# A minibinder on the surface of a GIY-YIG nuclease

The starting design was a 77-residue, three-helix minibinder set against a GIY-YIG nuclease family protein from Cytobacillus. All structures and outcomes here were computed, and none was tested at the bench.

Target sequence: MKPDRKKELKQQYKEMKTYYGVIRIKNESNGKKFIDAVPNVKNRWLTSKMTLNDGRHMNKELQEDWHKYGEDVFSYEVLWRKDKSEINDMKFELQKKRKEWILKEEAYDDKGYHHKPEE

Starting binder: SDVDEDALAEAFWDGDEEKAEKLGLKTDSKIYQKYTAKFPKGASAKADEENYNKIDDAMLKTQKKVILMQIAKLSAQ

This is the structural model for those sequences.
């Protein structure tokens, strides 16, 4: 085993802070976007796929398209993240970030799975 | 046939989701099913979202433990 591997693992451990952030699930077949702000981004794609495969996702339009198109047409990206330890009011921060990124990504009405938020 | 747990653990904490999926981390994977069993489905989608946040946190905690174990294993050599 190379000494570089141990150094890499130590660096990776230091970087395994809890990051909150904004994720996007995109239907690549029709271009519609789903945006969410979550308190831990690390494994959200896995938990999102579980939720959608179980038929229990909160967004009914995304759930319908997941069933209709199948999971293979969807892509996932973490659009933005930040160290969770820097935030005092996580609920307010997530609500703010979710609204900002829905608007920024135009993820509403015929272009997404949201209704357009009030500005 | 047995899942290579060391390879799964490595893919999991590296954040390499494509590698993890090739090794069987889907909704029916043994690791994924362990975590969903700890946090059963709620009566509503809102309750389910709170459970998924807990699952995310539990997975990260386990990933951190795995990397520490690998560091300790290398330090003992």
């Amino acid at each position: 085993m190379k000494p570089d591997r141990k150094k890499e693992l130590k660096q990776q451990y230091k970087e395994m802070k809890t990051y909150y952030g904004v994720i996007r699930i995109k239907n690549e077949s029709n271009g519609k976007k789903f945006i969410d702000a979550v308190p831990n981004v690390k494994n959200r794609w896995l938990t999102s796929k579980m939720t959608l495969n179980d038929g229990r996702h909160m967004n009914k339009e995304l759930q319908e398209d997941w069933h209709k198109y199948g999971e293979d047409v969807f892509s996932y990206e973490v659009l933005w993240r930040k160290d969770k330890s820097e935030i005092n009011d996580m609920k307010f921060e997530l609500q703010k970030k979710r609204k900002e990124w829905i608007l920024k990504e135009e993820a509403y009405d015929d272009k997404g799975y949201h209704h357009k938020p009030e500005e | 046939s047995d899942v290579d747990e060391d390879a799964l653990a490595e893919a999991f904490w590296d954040g390499d989701e494509e590698k993890a999926e090739k090794l069987g981390l889907k909704t029916d994977s043994k690791i994924y099913q362990k975590y969903t069993a700890k946090f059963p489905k709620g009566a509503s989608a809102k309750a389910d979202e709170e459970n998924y946040n807990k699952i995310d946190d539990a997975m990260l905690k386990t990933q951190k433990k795995v990397i520490l174990m690998q560091i300790a294993k290398l330090s003992a050599q």

Binder helix 3 supplied most of the interface. Its early turns crossed target R44, T47 and M50, its middle passed the loops bearing target T18 and N40, and its end lay along the target's N-terminal helix. Binder helix 2 and the following loop reached target L46, M50, D54 and R56. Each variant was compared with the baseline, the best design up to that point.

## The central interface and its flanks

D56Y+M59Y+L68E changed three contacts along helix 3. Binder D56 had made a salt bridge to target R44 and a hydrogen bond to T47, while M59 rested on target N43 and L68 on target Y13. The predicted effect on affinity was detrimental. The variant could not be placed reliably, so its contacts were unknown. Losing a charge pair and putting a carboxylate beside an aromatic ring were both plausible costs.

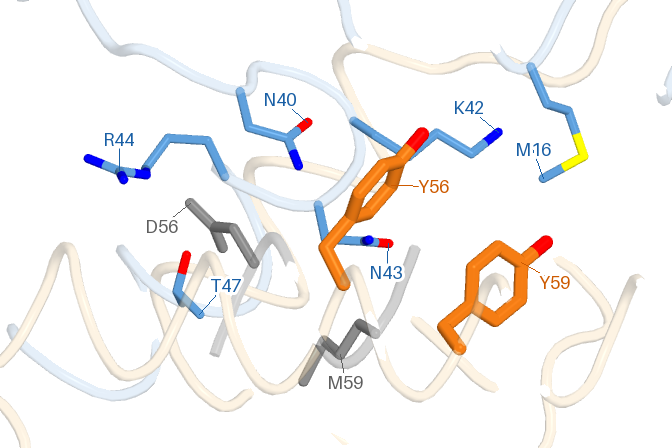
D56Y and M59Y are laid onto the earlier design's pose near target N43, R44 and T47, with old side chains gray, new ones orange and target residues blue. Only one of the repeated predictions is pictured each time, with dashes for its possible hydrogen bonds; the discussion ignores those that don't recur across predictions.

In D28M+F39V+L60F, only L60 had held a steady contact, with target T18. Taken as a set, the mutations were predicted to favor binding strongly, and this became the baseline. M28 settled on target L46, the V39 backbone hydrogen-bonded to target R56, and F60 spread over target M16, T18 and K42. The pose also shifted, bringing binder Y32 against target T51 and D54. Added nonpolar burial and the new seating may both have helped, but no single mutation could be credited.

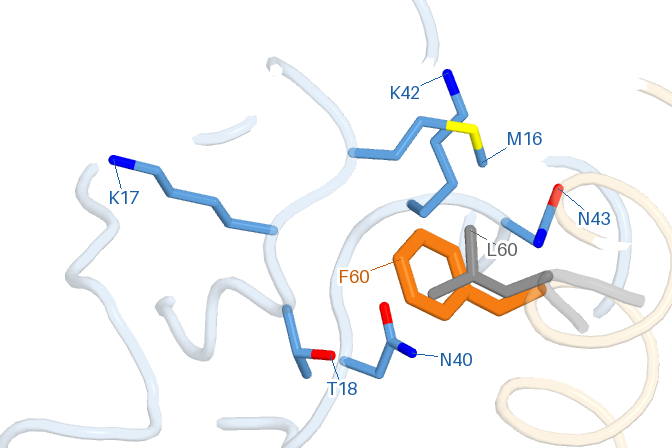
L60F is shown with target M16, T18 and K42.

K41R+D56E+F60I altered the salt-bridge partners of target D54 and R44, along with the ring over target M16, T18 and K42. Where these mutations were made, modelled affinity was preserved, and the baseline stood. Both salt bridges survived, although E56 lacked the hydrogen bond to target T47, and I60 still reached target M16 and K42. Keeping each side chain's general character probably sufficed.

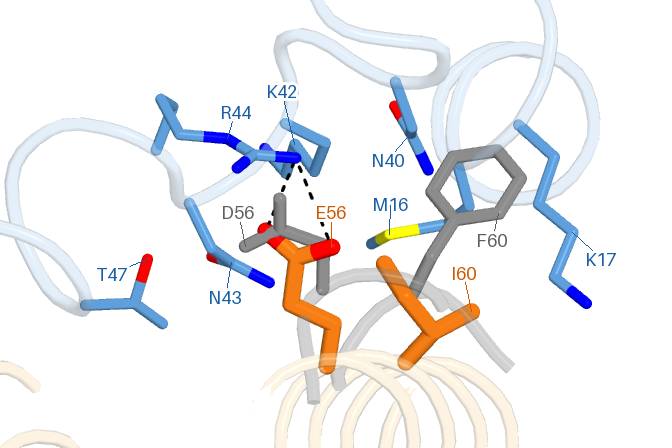
F60I and D56E are shown with target M16, K42, R44 and T47.

E49G removed a side chain that had leaned on target M58. No effect on affinity was expected, and the mutation was not kept. Glycine only grazed that methionine, suggesting that the original contact contributed little.

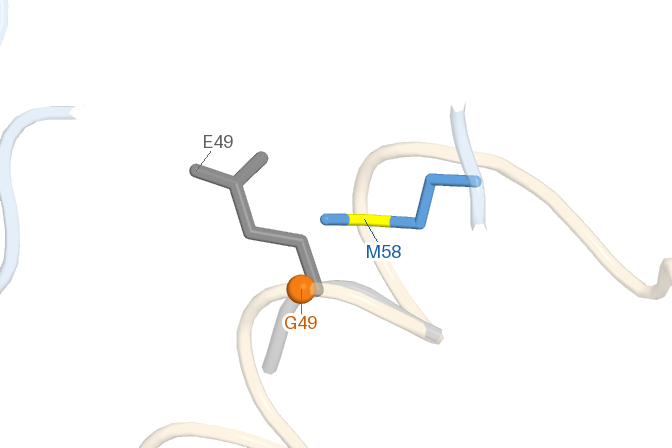
E49G is shown beside target M58.

N53Y+D56H replaced two partners of target R44: N53, which hydrogen-bonded to it while resting on target P39, and D56, its counter-charge. Taken together, they appeared to disfavor binding strongly in the model and were dropped. Y53 reached toward target D36 and M58, while H56 hydrogen-bonded to target R44 and T47 without a salt bridge. A mostly neutral histidine was probably a poor substitute for a carboxylate, though the bulky tyrosine may have shared the blame.

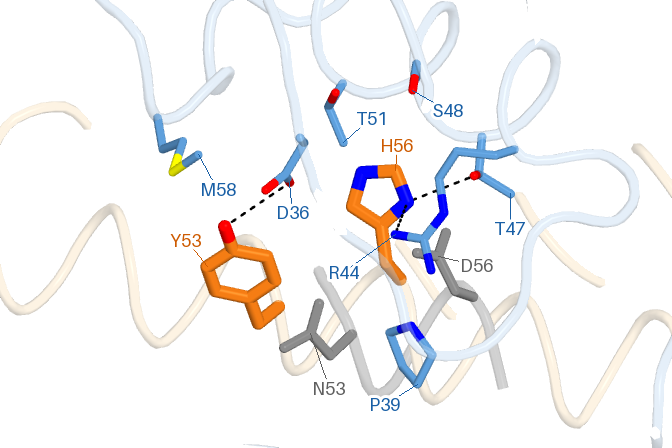
D56H and N53Y are shown with target D36, P39, R44 and T47.

## Helix 1 and the target's N-terminal helix

W13L changed a helix 1 residue whose backbone had hydrogen-bonded to target R5. With this mutation, predicted affinity climbed, and L13 joined the baseline. The leucine merely brushed target R5 and L9, while farther away binder Y52 gained contacts with target R44, T47 and S48. The gain belonged to this one mutation, but its local contacts did not explain it.

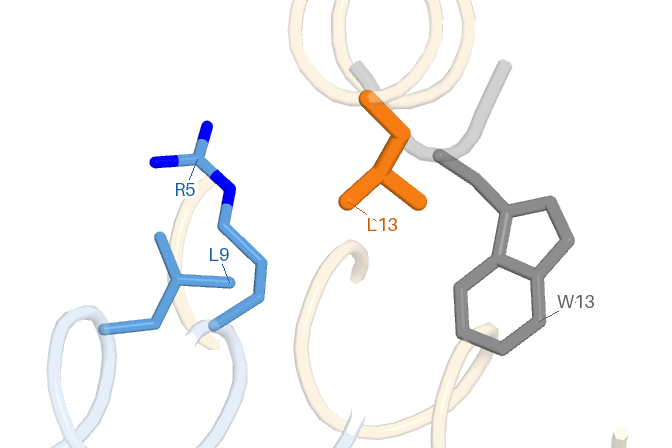
W13L is shown with target R5 and L9.

## Around target R56, R44 and M16

T36D+P40Y+F60W involved two sites. Binder T36 had lain against target R56 and P40 had skimmed it, while F60 covered target M16, T18, N40 and K42. The computed effect on affinity was severely detrimental, and the variant was set aside. D36 formed a salt bridge with target R56, Y40 lay against the same arginine, and W60 hydrogen-bonded to target T18. However, the V39 backbone lost its bond to target R56, and Y52 came off target R44 and T47. Replacing the proline may have disturbed the loop, or the larger ring may have fitted poorly.

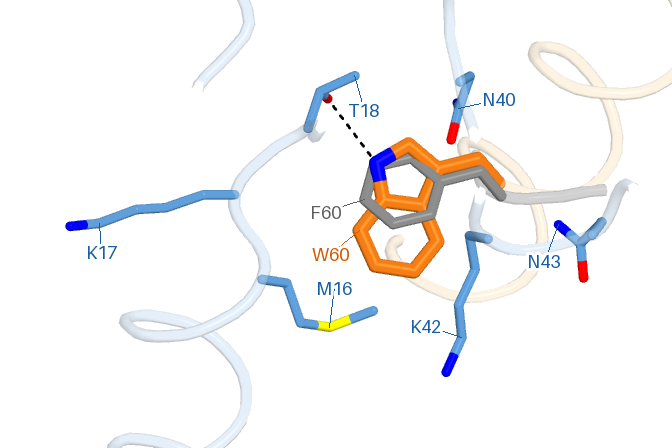
F60W is shown with target M16, T18 and K42.

D48I+F60I placed isoleucines where the aspartate had met target M58 and the ring had spanned target M16, T18, N40 and K42. As a pair, they were predicted to disfavor binding and were not kept. I48 still met target M58, but I60 retained only target K42, and binder Y52 lost its hydrogen bonds to target S48. Thinner packing was one possible cause. Since F60I had been tolerated in an earlier combination, D48I or the changed background could equally have mattered.

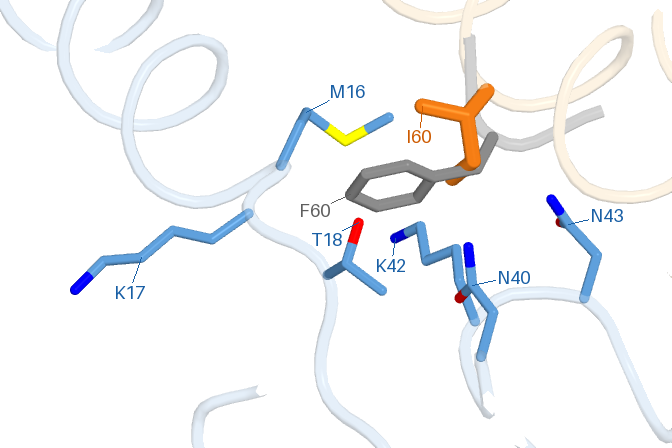
F60I is shown with target M16, T18, N40 and K42.

D48Q+Y52V changed that same aspartate on target M58, plus a tyrosine that lay across target R44, T47 and S48 and hydrogen-bonded to the serine. Where both were made, modelled affinity rose, giving a new baseline. Q48 only grazed target R56, V52 kept contact with target R44, and binder M59 regained target L46. A smaller residue at 52 may have let helix 3 seat more comfortably despite the lost hydrogen bonds, although the two mutations were not separated.

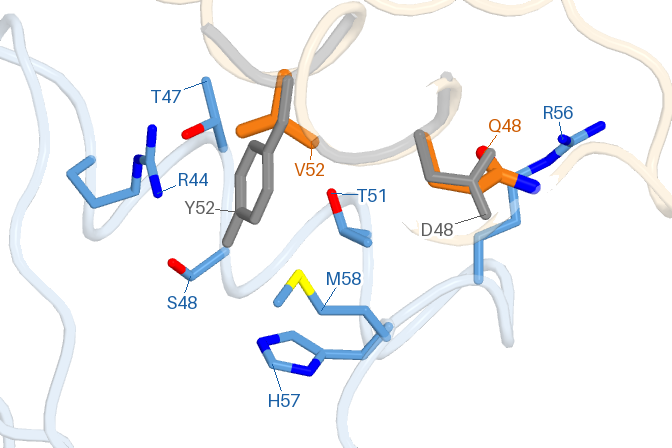
Y52V and D48Q are shown with target R44, T47, S48, R56 and M58.

S1G+V52A+F60Q altered the binder's free N-terminus, the valine on target R44, and the ring on target M16 and K42. No net effect on affinity was expected, so the baseline stayed. G1 made no steady contact and A52 made only glancing ones. Q60 kept the ring's packing partners and added hydrogen bonds to target T18, N40 and the K17 backbone. This patch apparently accommodated a polar side chain too.

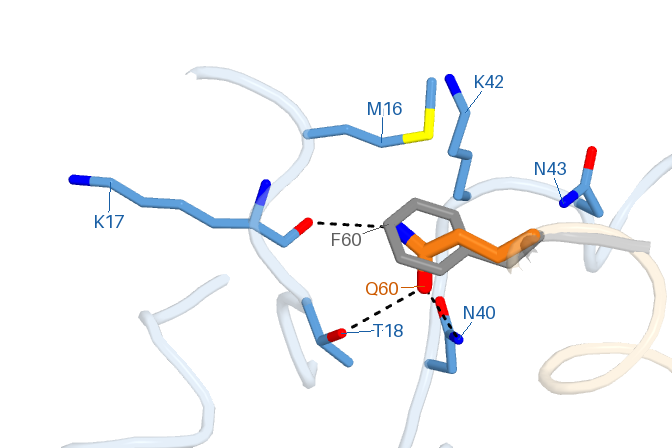
F60Q is shown with target M16, K17, T18, N40 and K42.

## Along helix 3 toward the C-terminus

F60D+L74S replaced the ring on target M16 and K42 and a leucine lying on target K2, R5 and K6. Together they appeared binding-neutral in the model and were not carried forward. D60 formed a salt bridge with target K42 and a hydrogen bond to target N40, while S74 scarcely reached the target helix. The new polar contacts may have offset lost packing, or neither position mattered greatly.

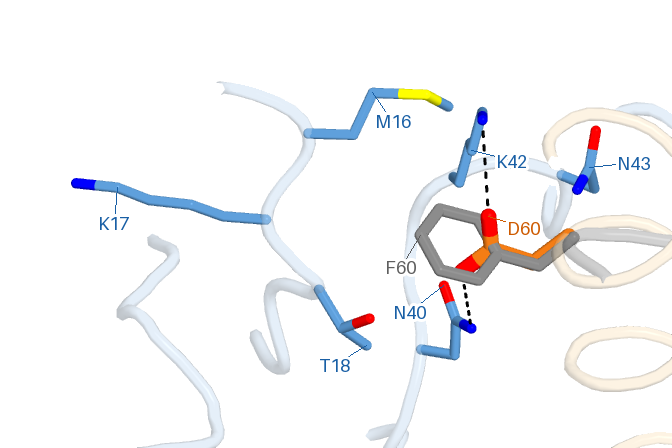
F60D is shown with target M16, N40 and K42.

D57S+Q77T shortened an aspartate that hydrogen-bonded to target N40 and a terminal glutamine that touched target K2. With both in place, predicted affinity held, as did the baseline. Neither new residue kept a steady contact, which suggested that both interactions were dispensable.

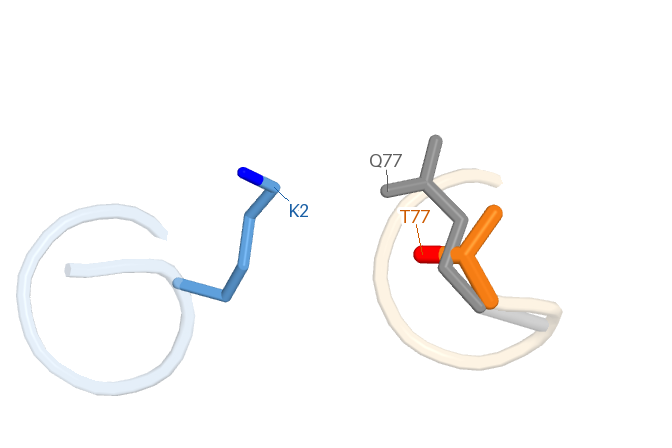
Q77T is shown beside target K2.

V39I+Q70L changed the loop residue bonded to target R56 and a glutamine resting on target L9. The expected effect on affinity was negligible, and neither was adopted. Both contacts persisted, although binder I67 lost touch with target L9. A backbone hydrogen bond need not depend on an extra side-chain carbon, and leucine seemed to offer no net advantage at 70.

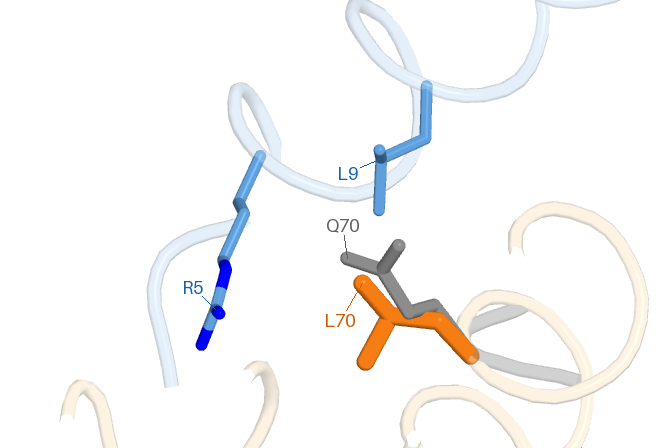
Q70L is shown with target R5 and L9.

In Q48N+F60Q+A72K, Q48 had skimmed target R56, F60 had covered target M16 and K42, and A72 had no steady partner. Taken as a group, the mutations were predicted to be binding-neutral, leaving the baseline unchanged. N48 hydrogen-bonded to target R56, Q60 again bonded to target K17, T18 and N40, and K72 stayed unengaged. These hydrogen bonds probably did little more than replace bonds to water.

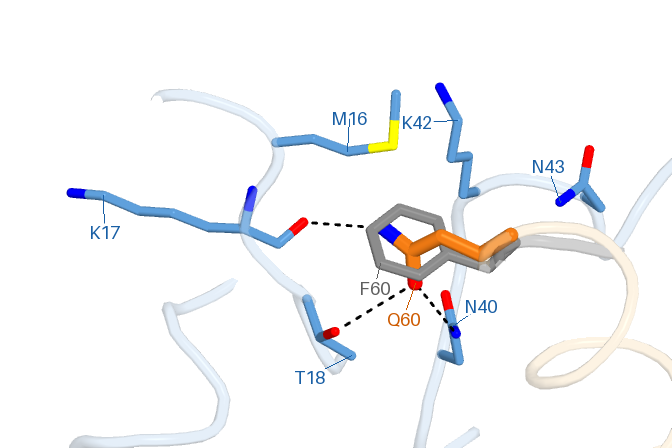
F60Q is shown among target K17, T18 and N40.

F60L+I71E restored the starting leucine in place of the ring on target M16 and K42, and put a charge where isoleucine had lain on target K6, L9 and K10. Where both were made, computed affinity was preserved, and the baseline remained. L60 met target M16 and T18, while E71 kept only target L9. Nearby lysines may have made the glutamate tolerable, though no salt bridge appeared. The result also cautioned against crediting the earlier large gain to phenylalanine alone.

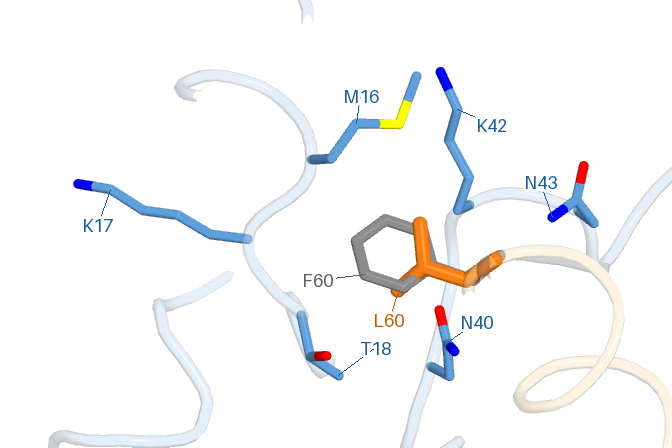
F60L is shown with target M16, T18 and K42.

Q77R replaced the terminal glutamine that touched target K2. Taken on its own, it appeared binding-neutral in the model and was not kept. The arginine found no steady partner, as might be expected of a flexible, positive end beside a basic stretch of target.

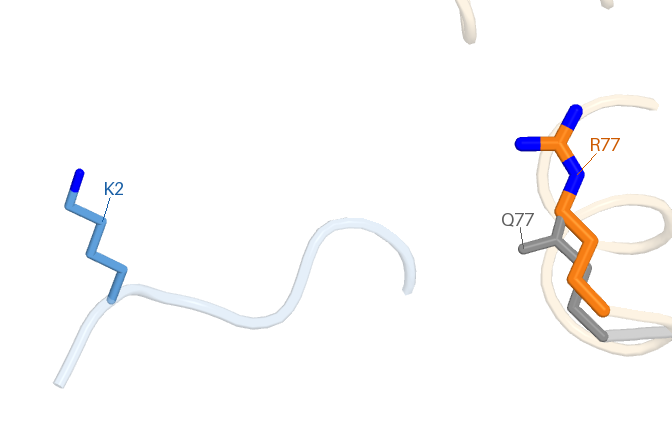
Q77R is shown beside target K2.

## The whole interface

The best design carried W13L+D28M+F39V+D48Q+Y52V+L60F and was predicted to bind far better than the start.

Final binder: SDVDEDALAEAFLDGDEEKAEKLGLKTMSKIYQKYTAKVPKGASAKAQEENVNKIDDAMFKTQKKVILMQIAKLSAQ

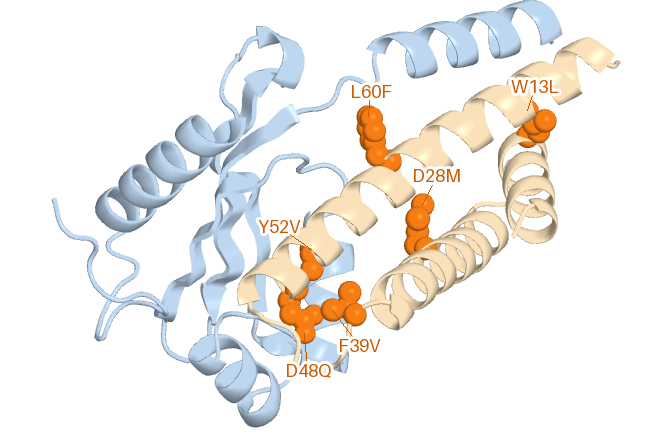
The final complex is shown with the target pale blue, the binder pale orange, and side chains that differ from the start as orange spheres.

The predictions favored a polar center with nonpolar packing on either side. At the center, target R44 was best served by an acid at binder position 56, a compact hydrogen-bonding residue at 53, and valine rather than tyrosine at 52, tested together with Q48. On one flank, the favored arrangement put M28 on target L46, Y32 against target M50, T51 and D54, and the backbone of 39 on target R56. On the other, binder I67, L68 and I71 lined the target's N-terminal helix, and leucine was preferred to tryptophan at binder position 13.

Binder position 60 accepted aromatic, aliphatic, amide and acidic side chains in suitable combinations, and 57, 70, 71, 74 and 77 also tolerated change. What the predictions argued against were combinations that replaced the acid at 56 with a ring, paired isoleucines at 48 and 60, or remodelled the segment facing target R56 while placing tryptophan at 60.